# Tuning a minibinder against a bacterial pyrophosphokinase

The starting design is a 74-residue minibinder whose two helices have no well-defined position on the target, 2-amino-4-hydroxy-6-hydroxymethyldihydropteridine pyrophosphokinase from Pseudomonadota.

Target: MSSHIVYLVLGTNLGNRYKNLSKARSEIDELPQTRISKKSKIFKSSAYGPIEQPFFFNLALEVETKLSPLLLLDYLQKVEKKLKREKNSHMKPRTIDIDIVFFDDLKIDKPKLTIPHYDWQNRDFFIKPLLEINCDQVKKAFSEINTEISQNLKSL

Starting design: NPSGRPLTEAEKDRVYDGIRAANKRARALMSRVRNEPLSPGERAELLRQAQEAEDIIERLFARLDHHYALEAAQ

Folding the sequences together gives this model.
């Protein structure tokens, strides 16, 4: 079975955010038939809205895996649960969020899993880290509007 | 602006922000082309502006590609 190229975005705004990202990366790299091939730097973004919250830390990973999309999702959800159960995580939403943004060039639209991620184009905290690790799918999405412009220019 | 040196972190942030801003502008212009009652001259002007925004996007991606090529060579 050939390996898949998968792009993940990790996010955290609770507890020791550097440690949360480090633990999550370690757990992901230990998944069966899975390894991290690229990692972005950490990007900081403010929480949306007027409510004061700690900055979100986000980073992107390129991952090589032989796992199927749903099996990978299941493992990633277990990593999220494992990190939520550490000493200080019981009271709040997530210590760590792990989002599958792209899985090869697949399109998946299931109740449990939408790939590409349904909101990725609206999230700077996905786009910036993914561009840093040279995610071609993000670049290709920008070229779709260029095609429309070119077609309209030809009709003049 | 391709140079013979890698971008600084601040320069990369400006490139990322520039790509996003130009893309938002191109999308807004094309939404007007699709949805507004435009004269032929108005349509042509909006398309020219959309092409200018796309040209910016292409230059900024080329700058990122060059940066990462320099890093990969090191």
């Amino acid at each position: 079975m050939s390996s898949h190229i998968v792009y993940l975005v990790l996010g955290t705004n609770l507890g020791n955010r550097y440690k949360n990202l480090s633990k999550a990366r370690s757990e992901i790299d230990e998944l069966p038939q899975t390894r991290i091939s690229k990692k972005s730097k950490i990007f900081k973004s403010s929480a949306y809205g007027p409510i004061e919250q700690p900055f979100f830390f986000n980073l992107a990973l390129e991952v090589e895996t032989k796992l199927s999309p749903l099996l990978l999702l299941d493992y990633l959800q277990k990593v999220e649960k494992k990190l939520k159960r550490e000493k200080n995580s019981h009271m709040k939403p997530r210590t760590i969020d792990i989002d599958i943004v792209f899985f090869d060039d697949l399109k998946i639209d299931k109740p449990k899993l939408t790939i590409p991620h349904y909101d990725w184009q609206n999230r700077d905290f996905f786009i910036k880290p993914l561009l840093e690790i040279n995610c071609d799918q993000v670049k290709k999405a920008f070229s779709e509007i260029n095609t429309e412009i070119s077609q309209n220019l030809k009709s003049l | 602006n391709p140079s013979g040196r890698p971008l600084t972190e601040a320069e990369k942030d400006r490139v990322y922000d520039g790509i996003r801003a130009a893309n938002k502008r191109a999308r807004a212009l094309m939404s007007r082309v699709r949805n507004e009652p435009l004269s032929p001259g108005e349509r042509a002007e909006l398309l020219r502006q959309a092409q200018e925004a796309e040209d910016i996007i292409e230059r900024l991606f080329a700058r990122l590609d060059h940066h990462y090529a320099l890093e990969a060579a090191q």

All structures and effects described here are computed, not measured. Every mutation is in the binder, and each mutant is compared with the baseline, the best design so far.

## N23→F + K24→M

Problem: N23 and K24, on helix 1, have no reliable contacts. What happens when both become hydrophobic?

Solution: The mutant is predicted to bind far more tightly and becomes the baseline. F23 lies against the target's Q121 and F142, and M24 against its N122. The nonpolar surface probably helps seat the helix, though this pair cannot show each mutation's share.

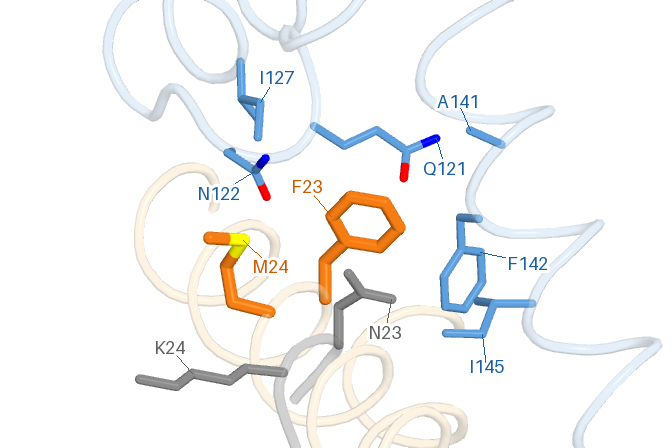
N23→F + K24→M near target Q121, N122 and F142, with old side chains gray, new ones orange and target residues blue. Throughout, dashed lines are the polar contacts of just the one model drawn; the text counts only contacts that most of the models share.

## A50→L

Problem: A50, on helix 2, touches the target's I149. How does a larger side chain fare?

Solution: The change is computed to be strongly unfavorable. L50 still meets I149, but binder R27 and M30 lose the target's I145. The extra bulk may shift the helices out of their fit.

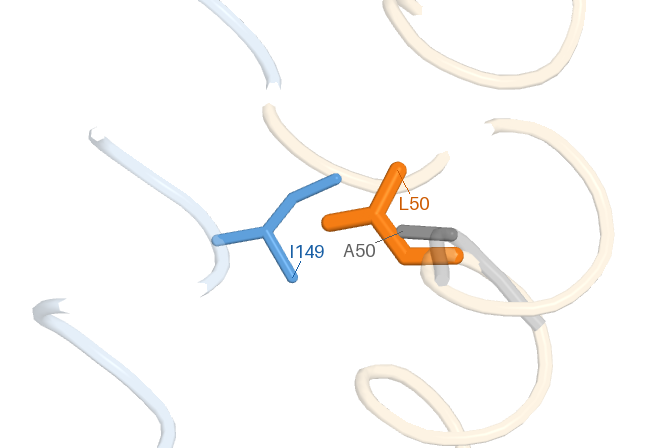
A50→L beside target I149.

## F23→A

Problem: F23 rests on the target's Q121 and F142. What follows from removing its ring?

Solution: Predicted binding is far weaker. A23 reaches only F142. Since M24 is still present, this isolates the contribution of F23, whose ring likely serves as an anchor.

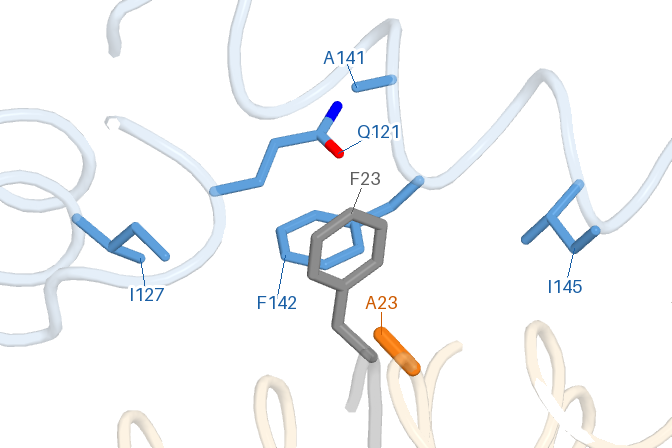
F23→A among target Q121, I127, F142 and I145.

## F61→W

Problem: F61, on helix 2, nestles against the target's L131, K139 and F142. How does tryptophan compare?

Solution: The mutant is predicted to bind more weakly. W61 keeps those partners, but binder F23 loses the target's Q121 and R27 loses its I145. The larger ring may nudge helix 1 aside.

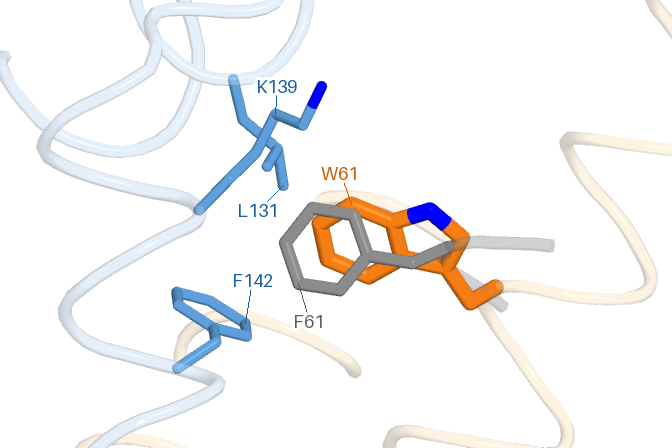
F61→W with target L131, K139 and F142.

## R34→D

Problem: R34, on helix 1, forms a salt bridge with the target's E148. What does reversing its charge do?

Solution: The reversal is computed to be unfavorable. D34 puts a negative charge near E148, probably trading attraction for repulsion, and binder M30 slips off the target's I145.

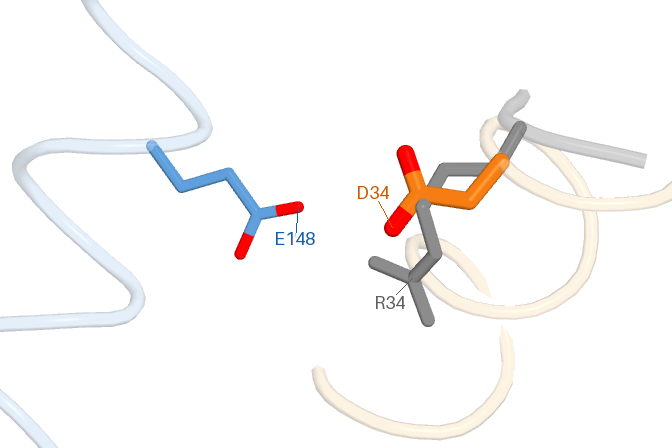
R34→D next to target E148.

## Y16→L

Problem: Y16, on helix 1, covers the target's F43, K128, L131 and E132. What changes with leucine?

Solution: Predicted binding is about the same, so Y16 stays. L16 keeps all these partners except K128. Elsewhere, binder M24 gains the target's I127, while I57 loses its F142 and D65 loses a salt bridge to its K139. A nonaromatic hydrophobic residue seems adequate here.

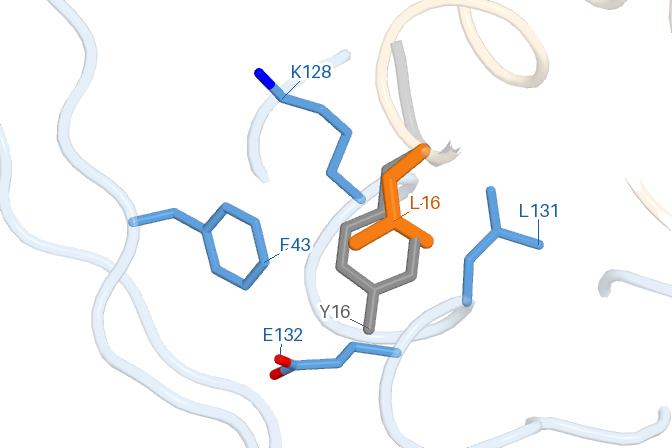
Y16→L against target F43, K128, L131 and E132.

## R34→Y + A44→V

Problem: R34 pairs with the target's E148, while A44, on helix 2, touches its L156. What is the effect of tyrosine and valine together?

Solution: This mutant is predicted to bind more weakly. Y34 hydrogen-bonds to the target's E148 and N152, and V44 stays on L156, but binder R43 loses hydrogen bonds to the target's N152 and S155. Losing the salt bridge could matter, as with D34, though valine may also contribute.

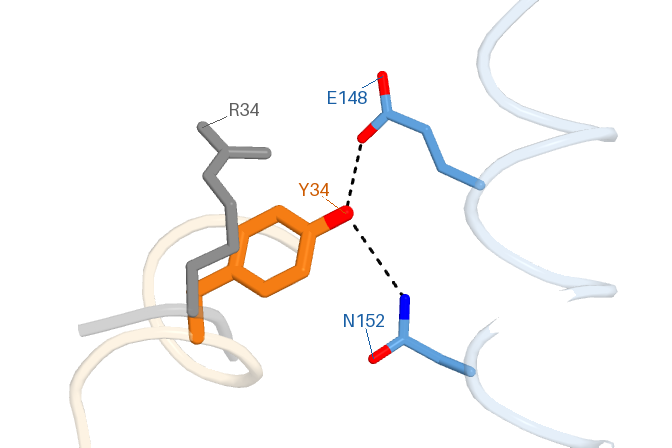
R34→Y near target E148 and N152.

## Y16→D + R20→K

Problem: Y16 lies across the target's F43, K128, L131 and E132, and nearby R20 leans on its D124 and I127. How do aspartate and lysine fare?

Solution: The pair is computed to be strongly unfavorable. K20 keeps arginine's partners, adds the target's K128 and forms a salt bridge with D124, but D16 only grazes K128 and L131. Lost packing at position 16, which leucine largely preserves, is the likelier cause, although neither mutation is tested alone.

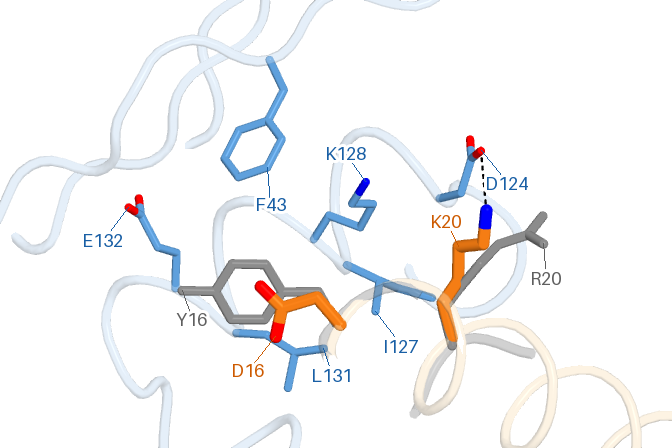
Y16→D + R20→K with target F43, D124, I127, K128, L131 and E132.

## R20→M

Problem: R20 contacts the target's D124 and I127. Does its charge matter?

Solution: The change is computed to be roughly neutral and is not kept. M20 touches the same residues, while binder R27 loses a hydrogen bond to the target's Q121. Packing may count for more than charge at this position.

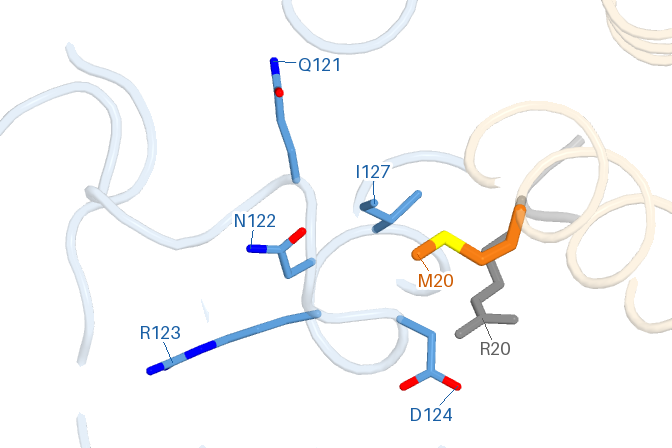
R20→M beside target D124 and I127.

## E54→K

Problem: E54, on helix 2, lies against the target's F142, N146 and I149. What does a positive residue do here?

Solution: The mutant is predicted to bind more tightly, and K54 joins the baseline. It keeps N146 and I149 but leaves F142, while binder R27 loses the target's I145 and L47 loses its L153. No new salt bridge appears, and these contacts do not explain the gain.

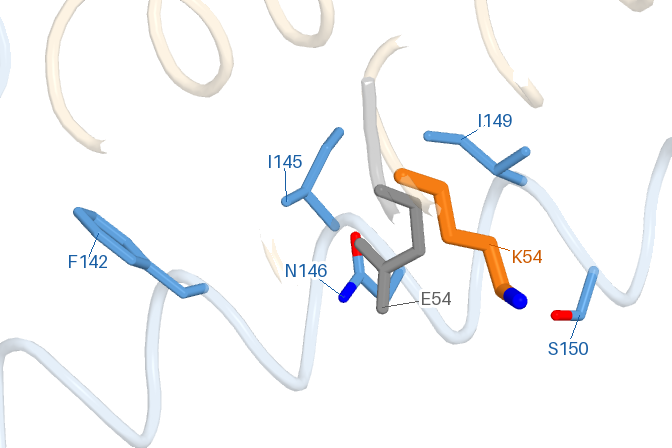
E54→K near target F142, N146 and I149.

## I19→L

Problem: I19, on helix 1, sits on the target's L131 and F142. Does its isomer behave differently?

Solution: The swap is computed to be favorable and is carried forward. L19 has the same partners, and binder A26 now reaches the target's I145. Leucine branches farther from the backbone and suits helices well, which may allow a closer fit.

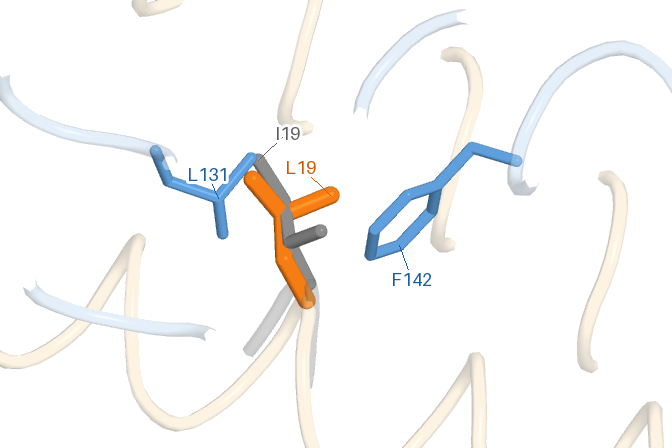
I19→L against target L131 and F142.

## R20→E

Problem: R20 still leans on the target's D124 and I127. What if it turns negative?

Solution: Predicted binding is essentially unchanged, and R20 remains. E20 touches the same residues, though binder A26 loses the target's I145. Together with M20, this suggests that charge matters little here, even beside an aspartate.

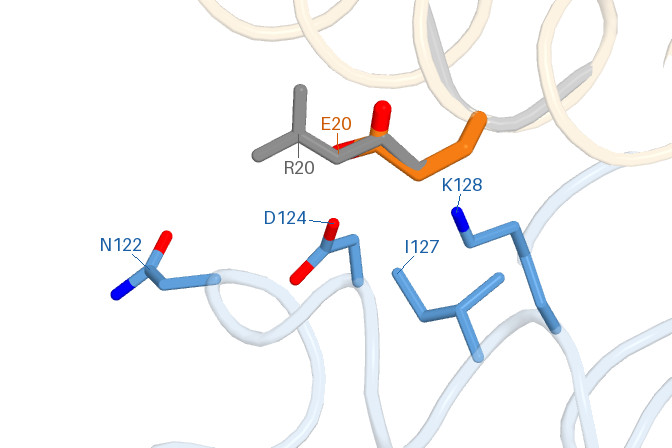
R20→E beside target D124 and I127.

## K54→Y

Problem: K54 runs along the target's N146 and I149. How does an aromatic ring compare?

Solution: Tyrosine is computed to be unfavorable. Y54 retains only N146, and binder A26 loses the target's I145. A rigid ring may follow this surface less well than lysine's flexible chain.

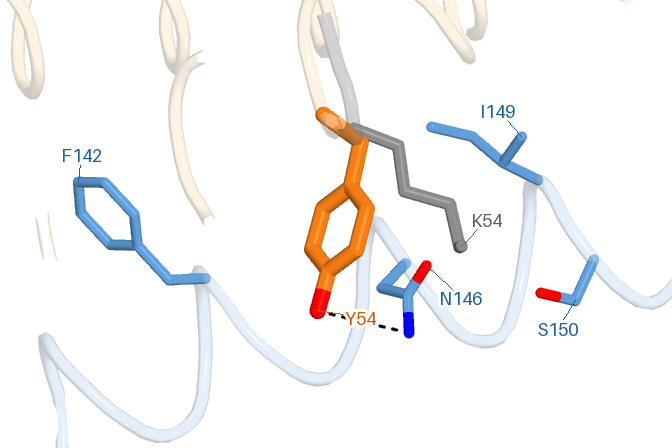
K54→Y with target N146 and I149.

## I57→Y

Problem: I57, on helix 2, contacts the target's F142. What does tyrosine do there?

Solution: The mutant is predicted to bind far more weakly. Y57 keeps F142 and hydrogen-bonds to the target's N146, but binder L19 loses F142 and F23 loses the target's Q121. The ring probably crowds the hydrophobic cluster, at a cost the hydrogen bond cannot repay.

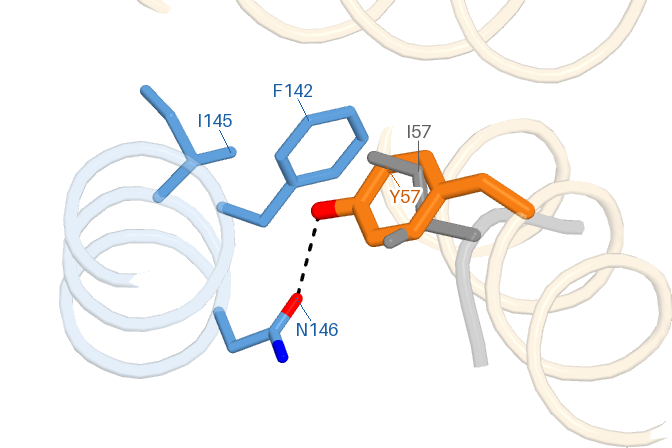
I57→Y near target F142, I145 and N146.

## R20→I + Y68→R

Problem: R20 touches the target's D124 and I127, while Y68, on helix 2, only brushes its E132. What do isoleucine and arginine bring?

Solution: Tighter binding is predicted, and both mutations enter the baseline. I20 extends its packing to the target's K128 and L131. R68 lies against the target's N134 and hydrogen-bonds to it and to the L131 backbone, despite the like charge of target K139 nearby. Broader packing, the new hydrogen bonds or both could account for the gain.

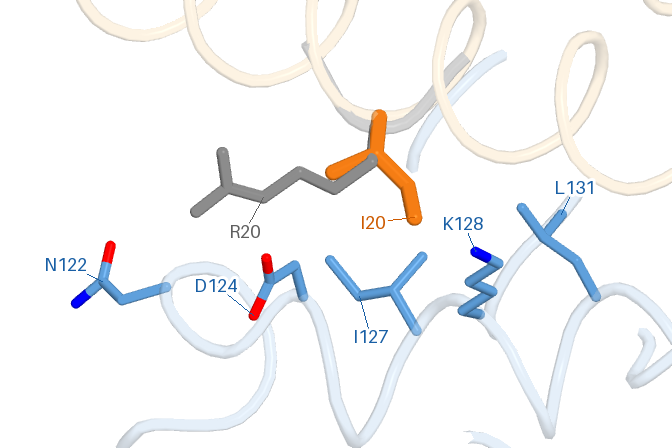
R20→I among target D124, I127, K128 and L131.

## E9→D

Problem: E9, on helix 1, forms a salt bridge with the target's K41 but also sits near its negative E132. What does shortening it do?

Solution: The mutation is computed to be about neutral, so E9 stays. D9 hardly reaches K41, and binder K12 loses its salt bridge to E132. Relief from the repulsion may offset these losses, or these charges may simply contribute little.

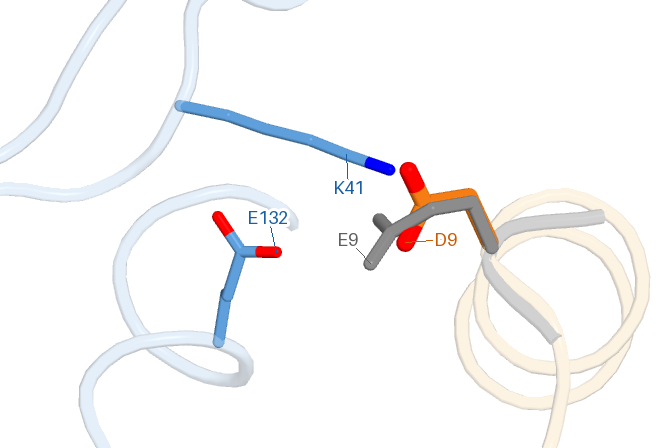
E9→D with target K41 and E132.

## A50→I + R68→K

Problem: A50 touches the target's I149, and R68 hydrogen-bonds to its N134 and L131 backbone. How do isoleucine and lysine compare?

Solution: The mutant is predicted to bind more weakly. I50 leaves I149 and only skims the target's N146. K68 keeps a hydrogen bond to N134 but loses the backbone bond and remains near target K139. Bulk at position 50 may hurt, as with leucine, and lysine may bridge less well than arginine, but the effects cannot be separated.

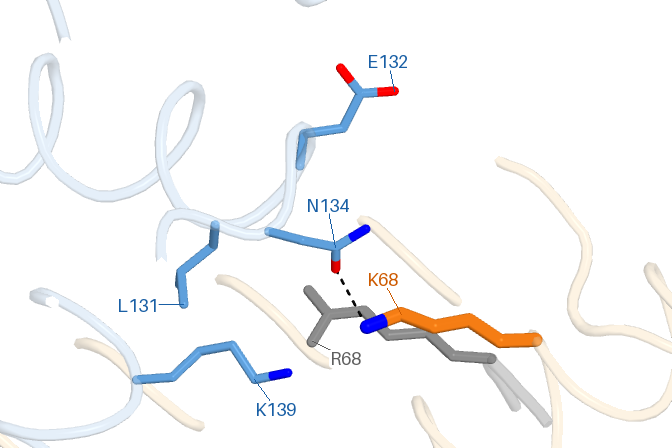
R68→K near target L131, N134 and K139.

## What this target wants

The best design carries I19→L + R20→I + N23→F + K24→M + E54→K + Y68→R. It has a confidently modelled interface and is predicted to bind far more tightly than the start.

Final design: NPSGRPLTEAEKDRVYDGLIAAFMRARALMSRVRNEPLSPGERAELLRQAQEAKDIIERLFARLDHHRALEAAQ

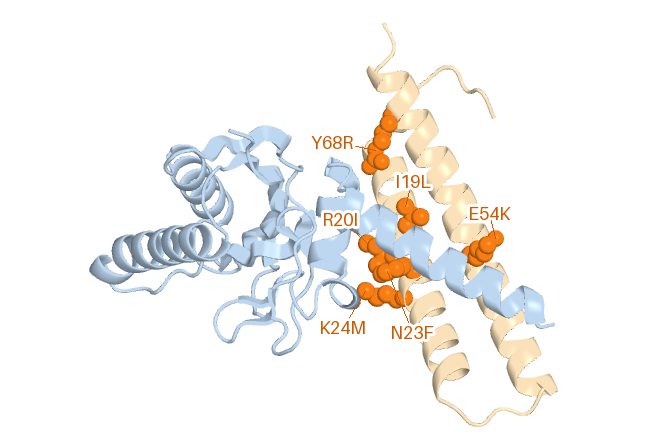
The final complex, with the target pale blue, the binder pale orange and side chains that differ from the start as orange spheres.

The predictions favor a closely fitted hydrophobic center over the target's I127, L131, F142 and I145. On the binder, that means phenylalanine at 23, leucine at 19, isoleucine at 57 and phenylalanine at 61. Position 16 accepts tyrosine or leucine, and position 20 tolerates either charge. I20 and M24 belong to favorable pairs, but their individual contributions are unknown.

Around this center, the predictions favor binder R34 opposite the target's E148, a small alanine at 50 against its I149, and lysine over glutamate or tyrosine at 54. Binder R68, also introduced in a pair, supplies hydrogen bonds to the target's N134 and L131 backbone.

They argue against removing the ring at binder position 23, adding bulk at 50, 57 or 61, placing a negative charge at 34 and, less certainly, putting aspartate at 16. A new hydrogen bond or salt bridge is not expected to make up for disturbed packing in the center.